# Side-chain replacements at an antibody interface with ParM

A protein surface that mixes aromatic rings with long, flexible, polar side chains poses an awkward chemical problem. A binder must cover the nonpolar faces while compensating each charged or hydrogen-bonding group for the water it loses. The site considered here, on the chromosome segregation protein ParM from Enterobacteriaceae, presented such a mixture across its strands and the adjoining helical and loop segments.

The target sequence was: MNNANMLEDGTEHRLERFSRIQKDALVLLLLCKEKGTAIVPFTRLLGFINSVPDCQVVAESNLRKSLKTLQQNGYVWKYRNKNDLTVSFELTSSGELQATSFRVRRLEAWGQADE

The starting antibody Fv was: VH: EVQLVESGGGLVQPGGSLRLSCAASGFTFRHFEMNWVRQAPGKGLEWVGEIQIKGEGYTTHYAESVKGRFTISRDDSKNSLYLQMNSLKTEDTAVYYCARGSDGEFTEGRLIPTGNPWGQGTTVTVSS VL: DIVMTQTPLSLSVTPGQPASISCKSSQSVEDDVGQIQLNWVLQKPGQSPQRLIYEASNRASGVPDRFSGSGSGTDFTLKISRVEAEDVGVYYCMQTYAVWTFGQGTKLEIK

Backbone model:
Amino acid sequence: MNNANMLEDGTEHRLERFSRIQKDALVLLLLCKEKGTAIVPFTRLLGFINSVPDCQVVAESNLRKSLKTLQQNGYVWKYRNKNDLTVSFELTSSGELQATSFRVRRLEAWGQADE
Amino acid sequence: EVQLVESGGGLVQPGGSLRLSCAASGFTFRHFEMNWVRQAPGKGLEWVGEIQIKGEGYTTHYAESVKGRFTISRDDSKNSLYLQMNSLKTEDTAVYYCARGSDGEFTEGRLIPTGNPWGQGTTVTVSS
Amino acid sequence: DIVMTQTPLSLSVTPGQPASISCKSSQSVEDDVGQIQLNWVLQKPGQSPQRLIYEASNRASGVPDRFSGSGSGTDFTLKISRVEAEDVGVYYCMQTYAVWTFGQGTKLEIK
């Protein structure tokens, strides 16, 4: 029982499970890209994720943690603007594939909550 | 593997100009901010300036000692970074390094960056 | 600009003994997603700089496990558990949170 999950996790893993915050962040980045905005500031993404109908308010710290995990696993690029030190995100190729795989289900969930 | 190779250094007189190049390979160049750092003989490392990515408008920032004389540019289609140095002074004598920014680093499947994000350096000597 | 202060500026160590270098920043270097923008760089004699530690505590690829980084807030430490002859050179801490700044460097020599 001890350590078995560490060996399975340590060698060939990308993230196998995504939290709802991670799925929503990826889909929102995809939608922004489709509308011509590929690089999205953290504060705008926080605003977007808190405007979807099926979402309880996402704390700033929880979104930061989720984006750090996505960046560390190669699903988003992270950029920092050195004038104001703000952080922005863009989908990687892997992130775009994952966002696409989540898109239909997340849009349905958002539409259902809107009713 | 990350590689950065500087070129274009040489001997130049005060008031002269020189253009340095940095050829990048082993990473997706357009996703990274890039920096120039210099080291005068027997001295420590001194930041010269940076250029941000296209999505940030290729914004540049410079150390006060070079502002107005040096210009950083990049060509993402050629994976190349440039430093145009004008009105050179003897105190600009240094080894010049290009260096990749650290944001957005990851390796496939693991987040340990590979290769050294510093170039080998090119020597600029400004003297009469 | 963020000021980076290293101590000591020079260190002479008997082979096999530990070494420790302190770095203090004039303000926090942690970004909005919790990454500490603090690196350690080694410049061996006659060579270009090479990255040792990123995000305060993560060893770069190929760096021996006798090197470790730690710290939070404004106080950071690089430790070498057993100094070897190949470790000689100048160690710099640097921050990448804002426009880059470097510590003064710590020259490590073997006694």

Heavy- and light-chain residues carry the prefixes H: and L:, and unprefixed residues belong to the target. Numbering is sequential along each chain rather than following an antibody scheme. All structures, and all gains or losses in binding, were computed rather than measured. Each variant was made from and compared with the parent sequence, meaning the best design up to that point.

## The heavy-chain loops along the target strand

The first replacement was H:His31Arg in CDR-H1, where the histidine lay against Trp77 and formed hydrogen bonds with Trp77 and Tyr79. On this prediction, the replacement would make binding much weaker. The variant could not be placed reliably on the target, so its contacts were unknown. A long, flexible arginine was probably a poor substitute for a compact ring that combined packing with directed hydrogen bonds.

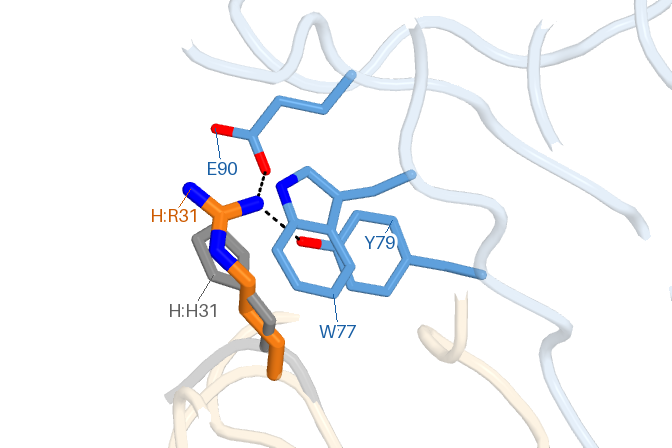
H:His31Arg is shown with the old side chain in gray, the new one in orange, and target residues Trp77, Tyr79 and Glu90 in blue. These views use one predicted model apiece and draw its polar contacts as dashes; some don't hold up in repeat predictions, and the text doesn't count them.

In CDR-H2, H:Gln52Ser shortened a glutamine that was hydrogen-bonded to the backbone of Arg80. Predicted engagement of the target persisted essentially unchanged, and the parent sequence was retained. Serine made no lasting contact, which suggested that the original bond contributed little net energy, as is common where water can take over.

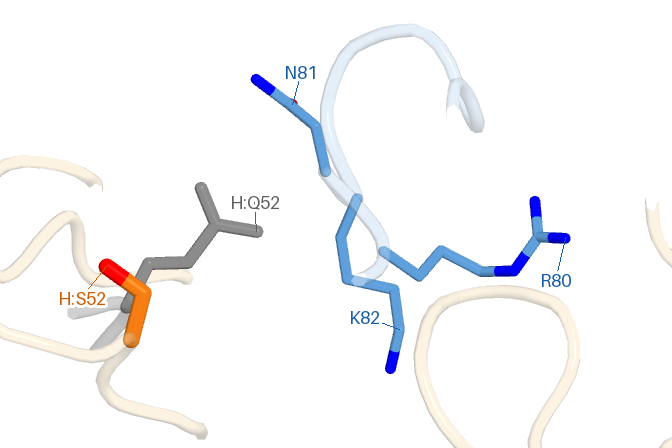
H:Gln52Ser is shown beside target residues Arg80, Asn81 and Lys82.

H:Asp103Tyr exchanged a CDR-H3 aspartate that rested against Lys78 and Arg80 and formed salt bridges with them. Were this replacement adopted, the parent sequence was expected to be by far the better binder. No dependable bound structure emerged. Lost charge pairing and the bulk of the ring were both plausible causes, and this variant could not separate them.

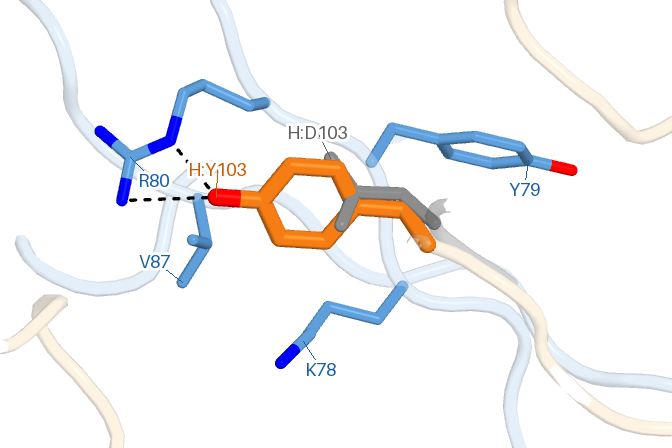
H:Asp103Tyr is shown with target residues Lys78, Tyr79, Arg80 and Val87.

H:His31Tyr was examined next, placing a larger aromatic ring where histidine touched Trp77 and hydrogen-bonded to Trp77 and Tyr79. Modelled binding was greatly diminished by it, and the arrangement of the complex was left uncertain. Together with the arginine result, this implied a need for the size and polar geometry of imidazole, which aromatic character alone did not meet.

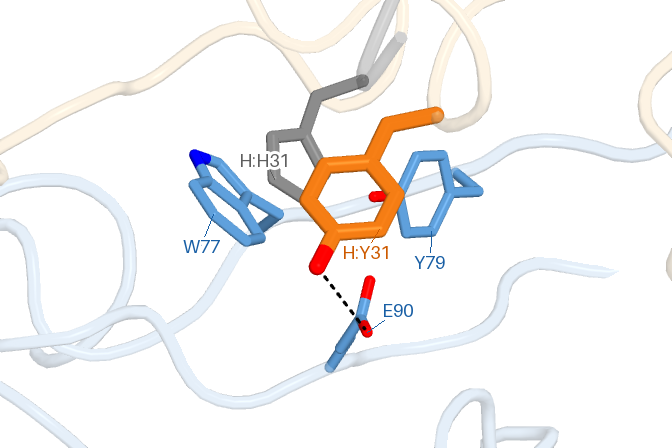
H:His31Tyr is shown near target residues Trp77, Tyr79 and Glu90.

H:Glu56Asp removed a methylene group from a CDR-H2 glutamate that hydrogen-bonded to Asn81. Applied to this binder, it yielded a far looser predicted complex, with no trustworthy geometry to inspect. Because the charge was conserved, the shorter reach toward Asn81 or an altered loop conformation was the likelier cause.

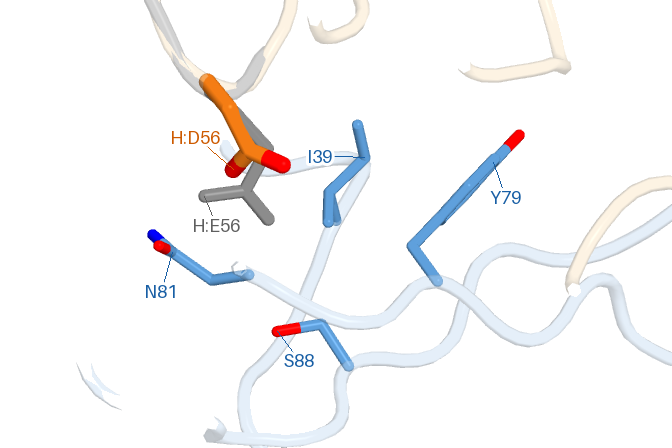
H:Glu56Asp is shown with target residues Ile39, Tyr79, Asn81 and Ser88.

Nearby, H:Ile53Met put an unbranched side chain in place of an isoleucine that packed against Tyr79. By this calculation, the replacement would weaken binding. Methionine still reached Tyr79, but the framework residue H:His61 no longer rested on Lys82. The more rigid, β-branched isoleucine may have helped to position CDR-H2 and its neighbours.

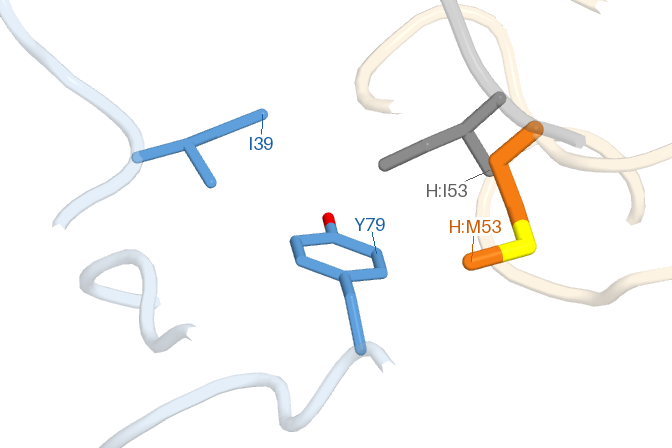
H:Ile53Met is shown beside target residues Ile39 and Tyr79.

## CDR-H3 and the surface around Tyr79

H:Glu105Arg reversed the charge of a CDR-H3 residue that had no persistent contact with the target. Computed engagement waned sharply, and the variant settled into no credible binding mode. Direct contacts did not explain the result, although added positive charge near Lys78 and Arg80 could have been repulsive.

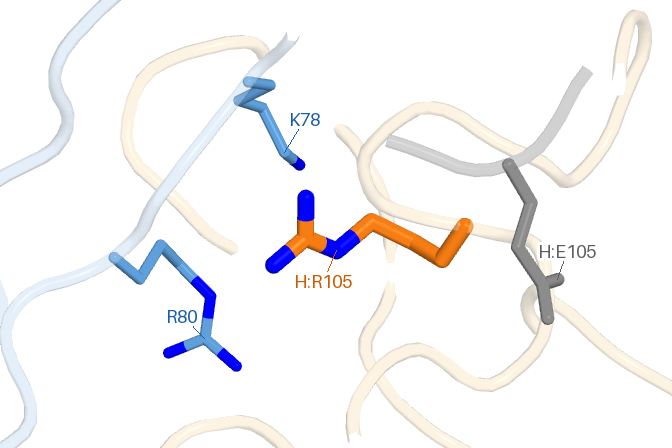
The H:Glu105Arg variant is laid onto the earlier design's pose, with target residues Lys78 and Arg80 drawn.

Further along that loop, H:Leu111Tyr replaced a leucine lying against the helical residues Gln71 and Gln72. If it went ahead, the parent sequence would be roughly matched in predicted binding, and it was not carried forward. Tyrosine only grazed Leu7 and Glu8 near the target's amino terminus, so the leucine's packing appeared dispensable.

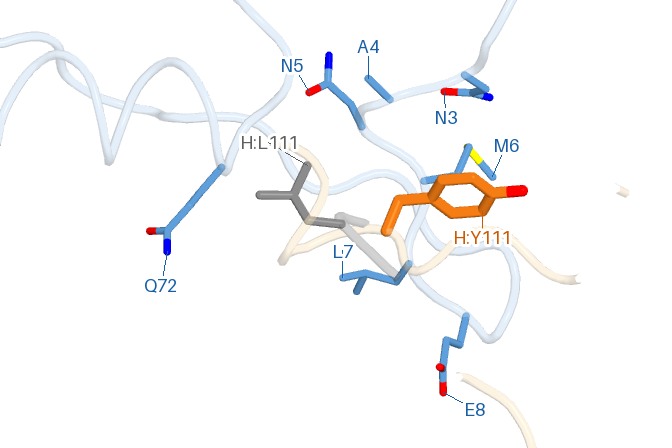
H:Leu111Tyr is shown with target residues Asn3 through Glu8 and Gln72.

The next variant, H:Ile53Leu, exchanged the isoleucine on Tyr79 for its isomer. Predicted binding was severely reduced by it, and no contacts could be assigned with confidence. Leucine and methionine are both hydrophobic and both lack a β-branch, so shape seemed to matter here beyond hydrophobicity.

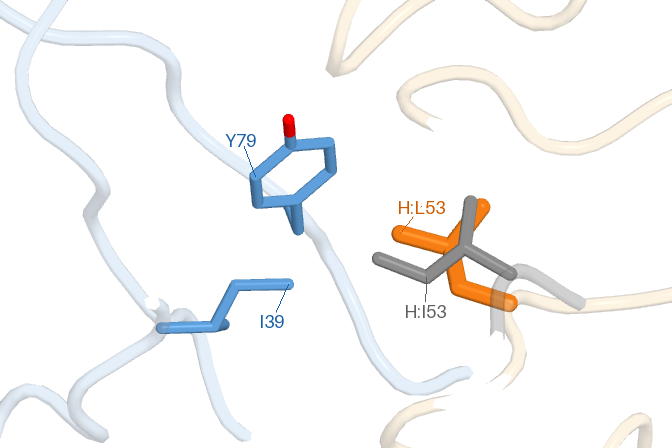
H:Ile53Leu is shown beside target residues Ile39 and Tyr79.

## The light-chain loops and the flank of Trp77

In CDR-L3, L:Thr96Asp altered a residue whose backbone hydrogen-bonded to Arg80. The replacement yielded a tighter binder in the model, and this variant became the parent sequence. Aspartate kept the same backbone bond and formed no salt bridge, so the contacts offered no explanation. Longer-range attraction between the carboxylate and the basic residues of the site was one possibility.

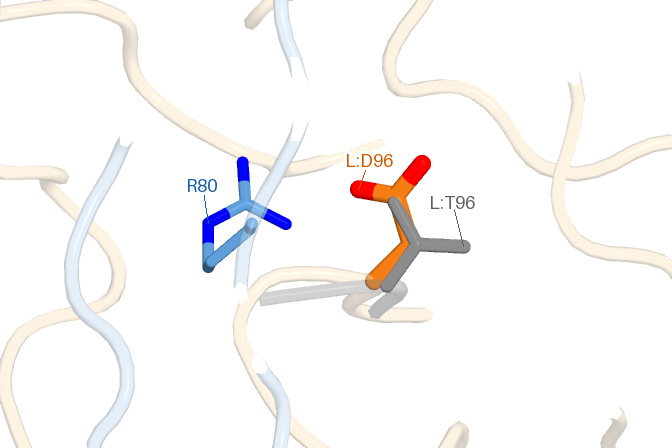
L:Thr96Asp is shown beside target residue Arg80.

H:Phe106Pro changed a CDR-H3 phenylalanine that had touched Trp77 and Thr92 in the starting complex but had no stable partner in the new parent sequence. On this prediction, the replacement would make binding little different, and it was set aside. Proline settled against Gly74 and Trp77. Tolerance of so different a residue suggested an adaptable stretch of loop.

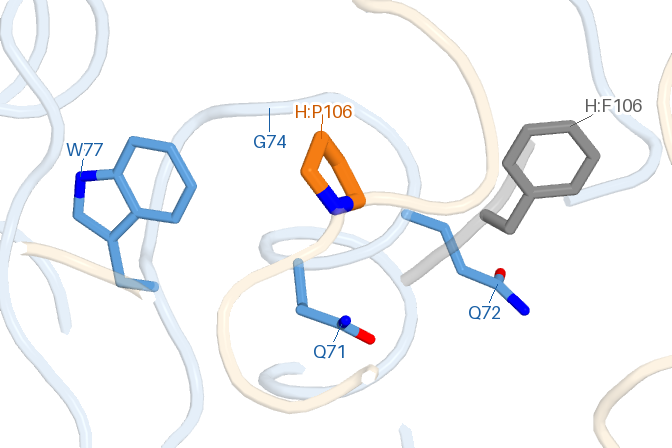
H:Phe106Pro is shown with the old binder laid onto the new pose, alongside target residues Gln71, Gln72, Gly74 and Trp77.

H:Phe32Tyr added a hydroxyl group to a CDR-H1 ring that leaned on Trp77. Modelled engagement remained about level, and phenylalanine was kept. Tyrosine preserved the Trp77 contact, and its hydroxyl apparently met neither an obstacle nor a useful partner.

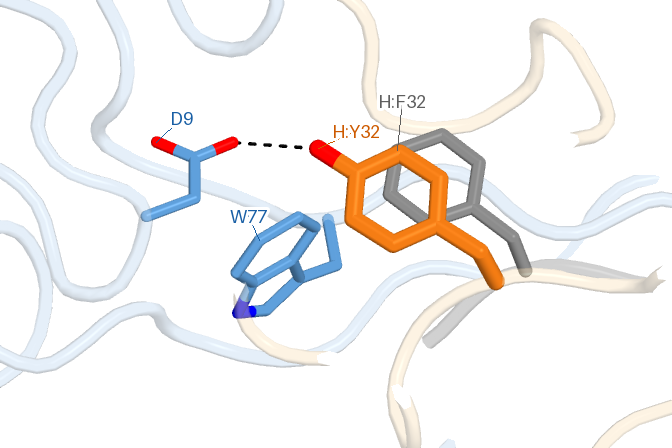
H:Phe32Tyr is shown with target residues Asp9 and Trp77.

In CDR-L1, L:Gln35Asp replaced a glutamine that lay against Lys68 and Lys78 and hydrogen-bonded to the latter. With this replacement in place, the parent sequence was predicted to be outperformed by a wide margin, and the variant, which also carried L:Thr96Asp, succeeded it. Aspartate formed salt bridges with Lys68 and Lys78. Elsewhere, H:Phe106 gained contact with Gln72, while H:Thr107 came to rest on Trp77 and hydrogen-bonded to the Val76 backbone. A carboxylate probably complemented the lysines better than a neutral amide had, although the CDR-H3 adjustments may also have contributed.

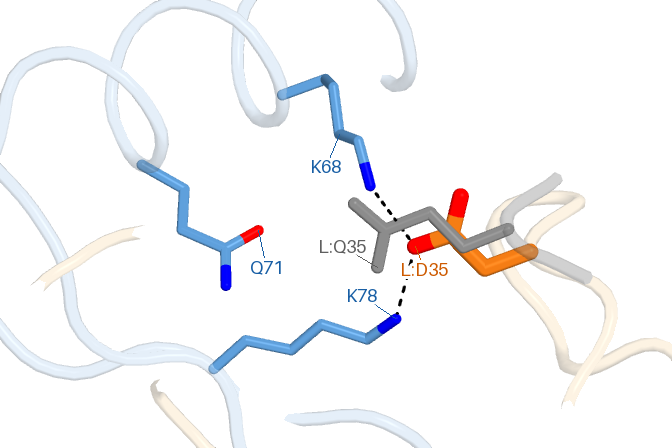
L:Gln35Asp is shown with target residues Lys68, Gln71 and Lys78.

## Heavy-chain contacts from Gln71 to Asn81

H:Phe106Gln was examined in this background, where the phenylalanine touched Lys68, Gln71 and Gln72. Computed binding was largely unaffected, and the parent sequence stood. Glutamine contacted Gln71 and Trp77 and hydrogen-bonded to the Lys78 backbone. H:Leu111 gained packing against Gln72, whereas H:Thr107 lost its hold on Val76 and Trp77. As with proline, the loop seemed able to rearrange its contacts at little cost.

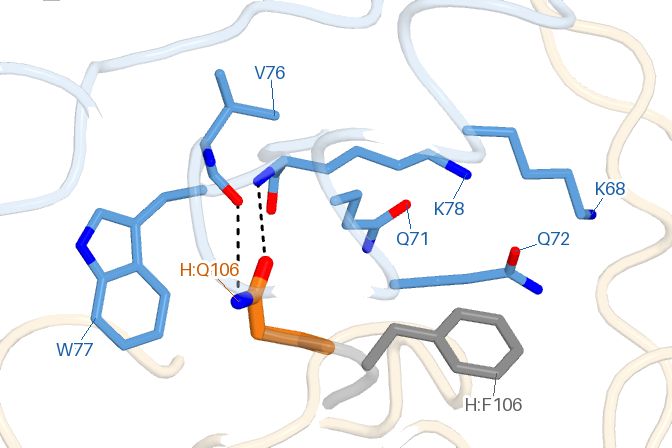
H:Phe106Gln is shown among target residues Lys68, Gln71, Gln72, Val76, Trp77 and Lys78.

H:His31Tyr was then introduced alongside both light-chain replacements, in a parent sequence whose histidine still lay on Trp77 and hydrogen-bonded to Trp77 and Tyr79. It yielded a far looser predicted binder, this time with an interpretable structure. Tyrosine kept the packing against Trp77 but not the hydrogen bonds. Contacts from H:Thr28 to Trp77, H:Gln52 to Lys82 and H:Thr107 to the Val76 backbone also disappeared, while H:Phe106 reached Trp77 and the L:Asp96 backbone bonded to Lys82. These changes supported the inference that histidine's polar geometry helped to seat the heavy chain.

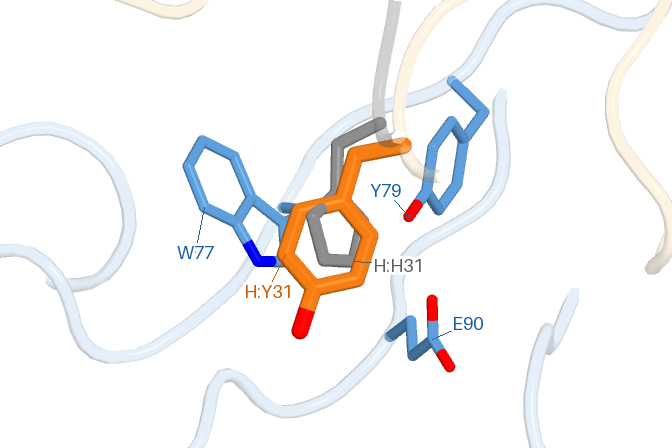
H:His31Tyr is shown with target residues Trp77, Tyr79 and Glu90.

H:Glu56Phe put an aromatic ring in place of the glutamate that touched and hydrogen-bonded to Asn81. On this prediction, the replacement would make binding stronger, and it was adopted. Phenylalanine spread across Ile39, Tyr79, Arg80 and Asn81. H:Gln52 gained hydrogen bonds to Asn83 and the Lys82 backbone, and H:Thr59 met Asn83. The hydrogen bond from H:His31 to Trp77 was lost, as was the packing of H:Phe106 against Gln72 and of L:Tyr97 against Arg80. Read with the aspartate variant, this suggested that the position rewarded reach and surface coverage and did not require negative charge.

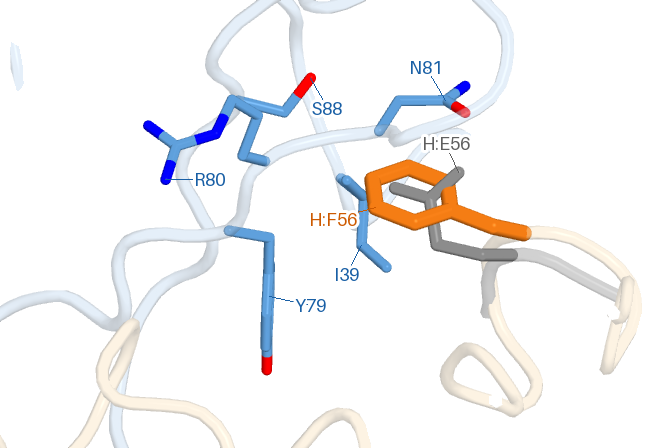
H:Glu56Phe is shown with target residues Ile39, Tyr79, Arg80, Asn81 and Ser88.

## The interface as a whole

The best design combined L:Thr96Asp, L:Gln35Asp and H:Glu56Phe. It was predicted to bind far better than the starting Fv, and its interface was modelled with confidence.

Its sequence was: VH: EVQLVESGGGLVQPGGSLRLSCAASGFTFRHFEMNWVRQAPGKGLEWVGEIQIKGFGYTTHYAESVKGRFTISRDDSKNSLYLQMNSLKTEDTAVYYCARGSDGEFTEGRLIPTGNPWGQGTTVTVSS VL: DIVMTQTPLSLSVTPGQPASISCKSSQSVEDDVGDIQLNWVLQKPGQSPQRLIYEASNRASGVPDRFSGSGSGTDFTLKISRVEAEDVGVYYCMQDYAVWTFGQGTKLEIK

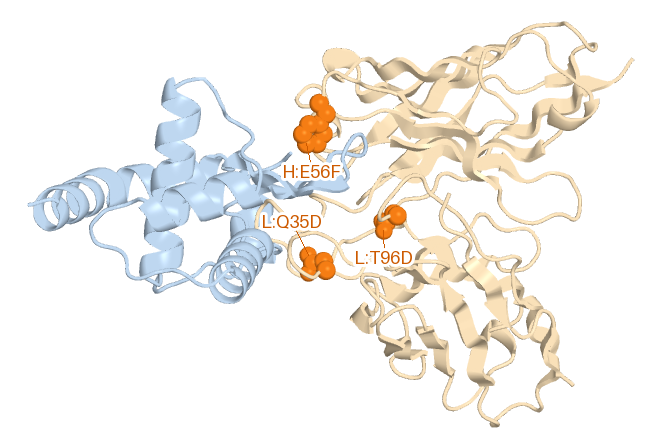
The whole final complex is shown with the target in pale blue, the binder in pale orange, and the side chains that differ from the start as orange spheres.

The predictions favoured acidic side chains facing the target's basic residues. L:Asp35 paired with Lys68 and Lys78, H:Asp103 paired with Arg80, and aspartate was preferred to threonine at L:96. Further salt bridges joined L:Asp31 to Lys78, L:Glu55 to Lys68, and H:Glu33 and H:Glu50 to Lys82, while L:Val33 covered Phe42, Val87 and Phe89, although none of these positions was varied.

Around Trp77 and Tyr79, the predictions favoured particular shapes: a compact, hydrogen-bonding histidine at H:31, a β-branched isoleucine at H:53 and a broad phenylalanine ring at H:56. Positions H:32, H:52, H:106 and H:111 accepted the replacements tried, without evident benefit. The changes to avoid, on computed evidence, were arginine or tyrosine at H:31, leucine or methionine at H:53, the shorter aspartate at H:56, and the exchange of CDR-H3 acids for tyrosine at H:103 or arginine at H:105.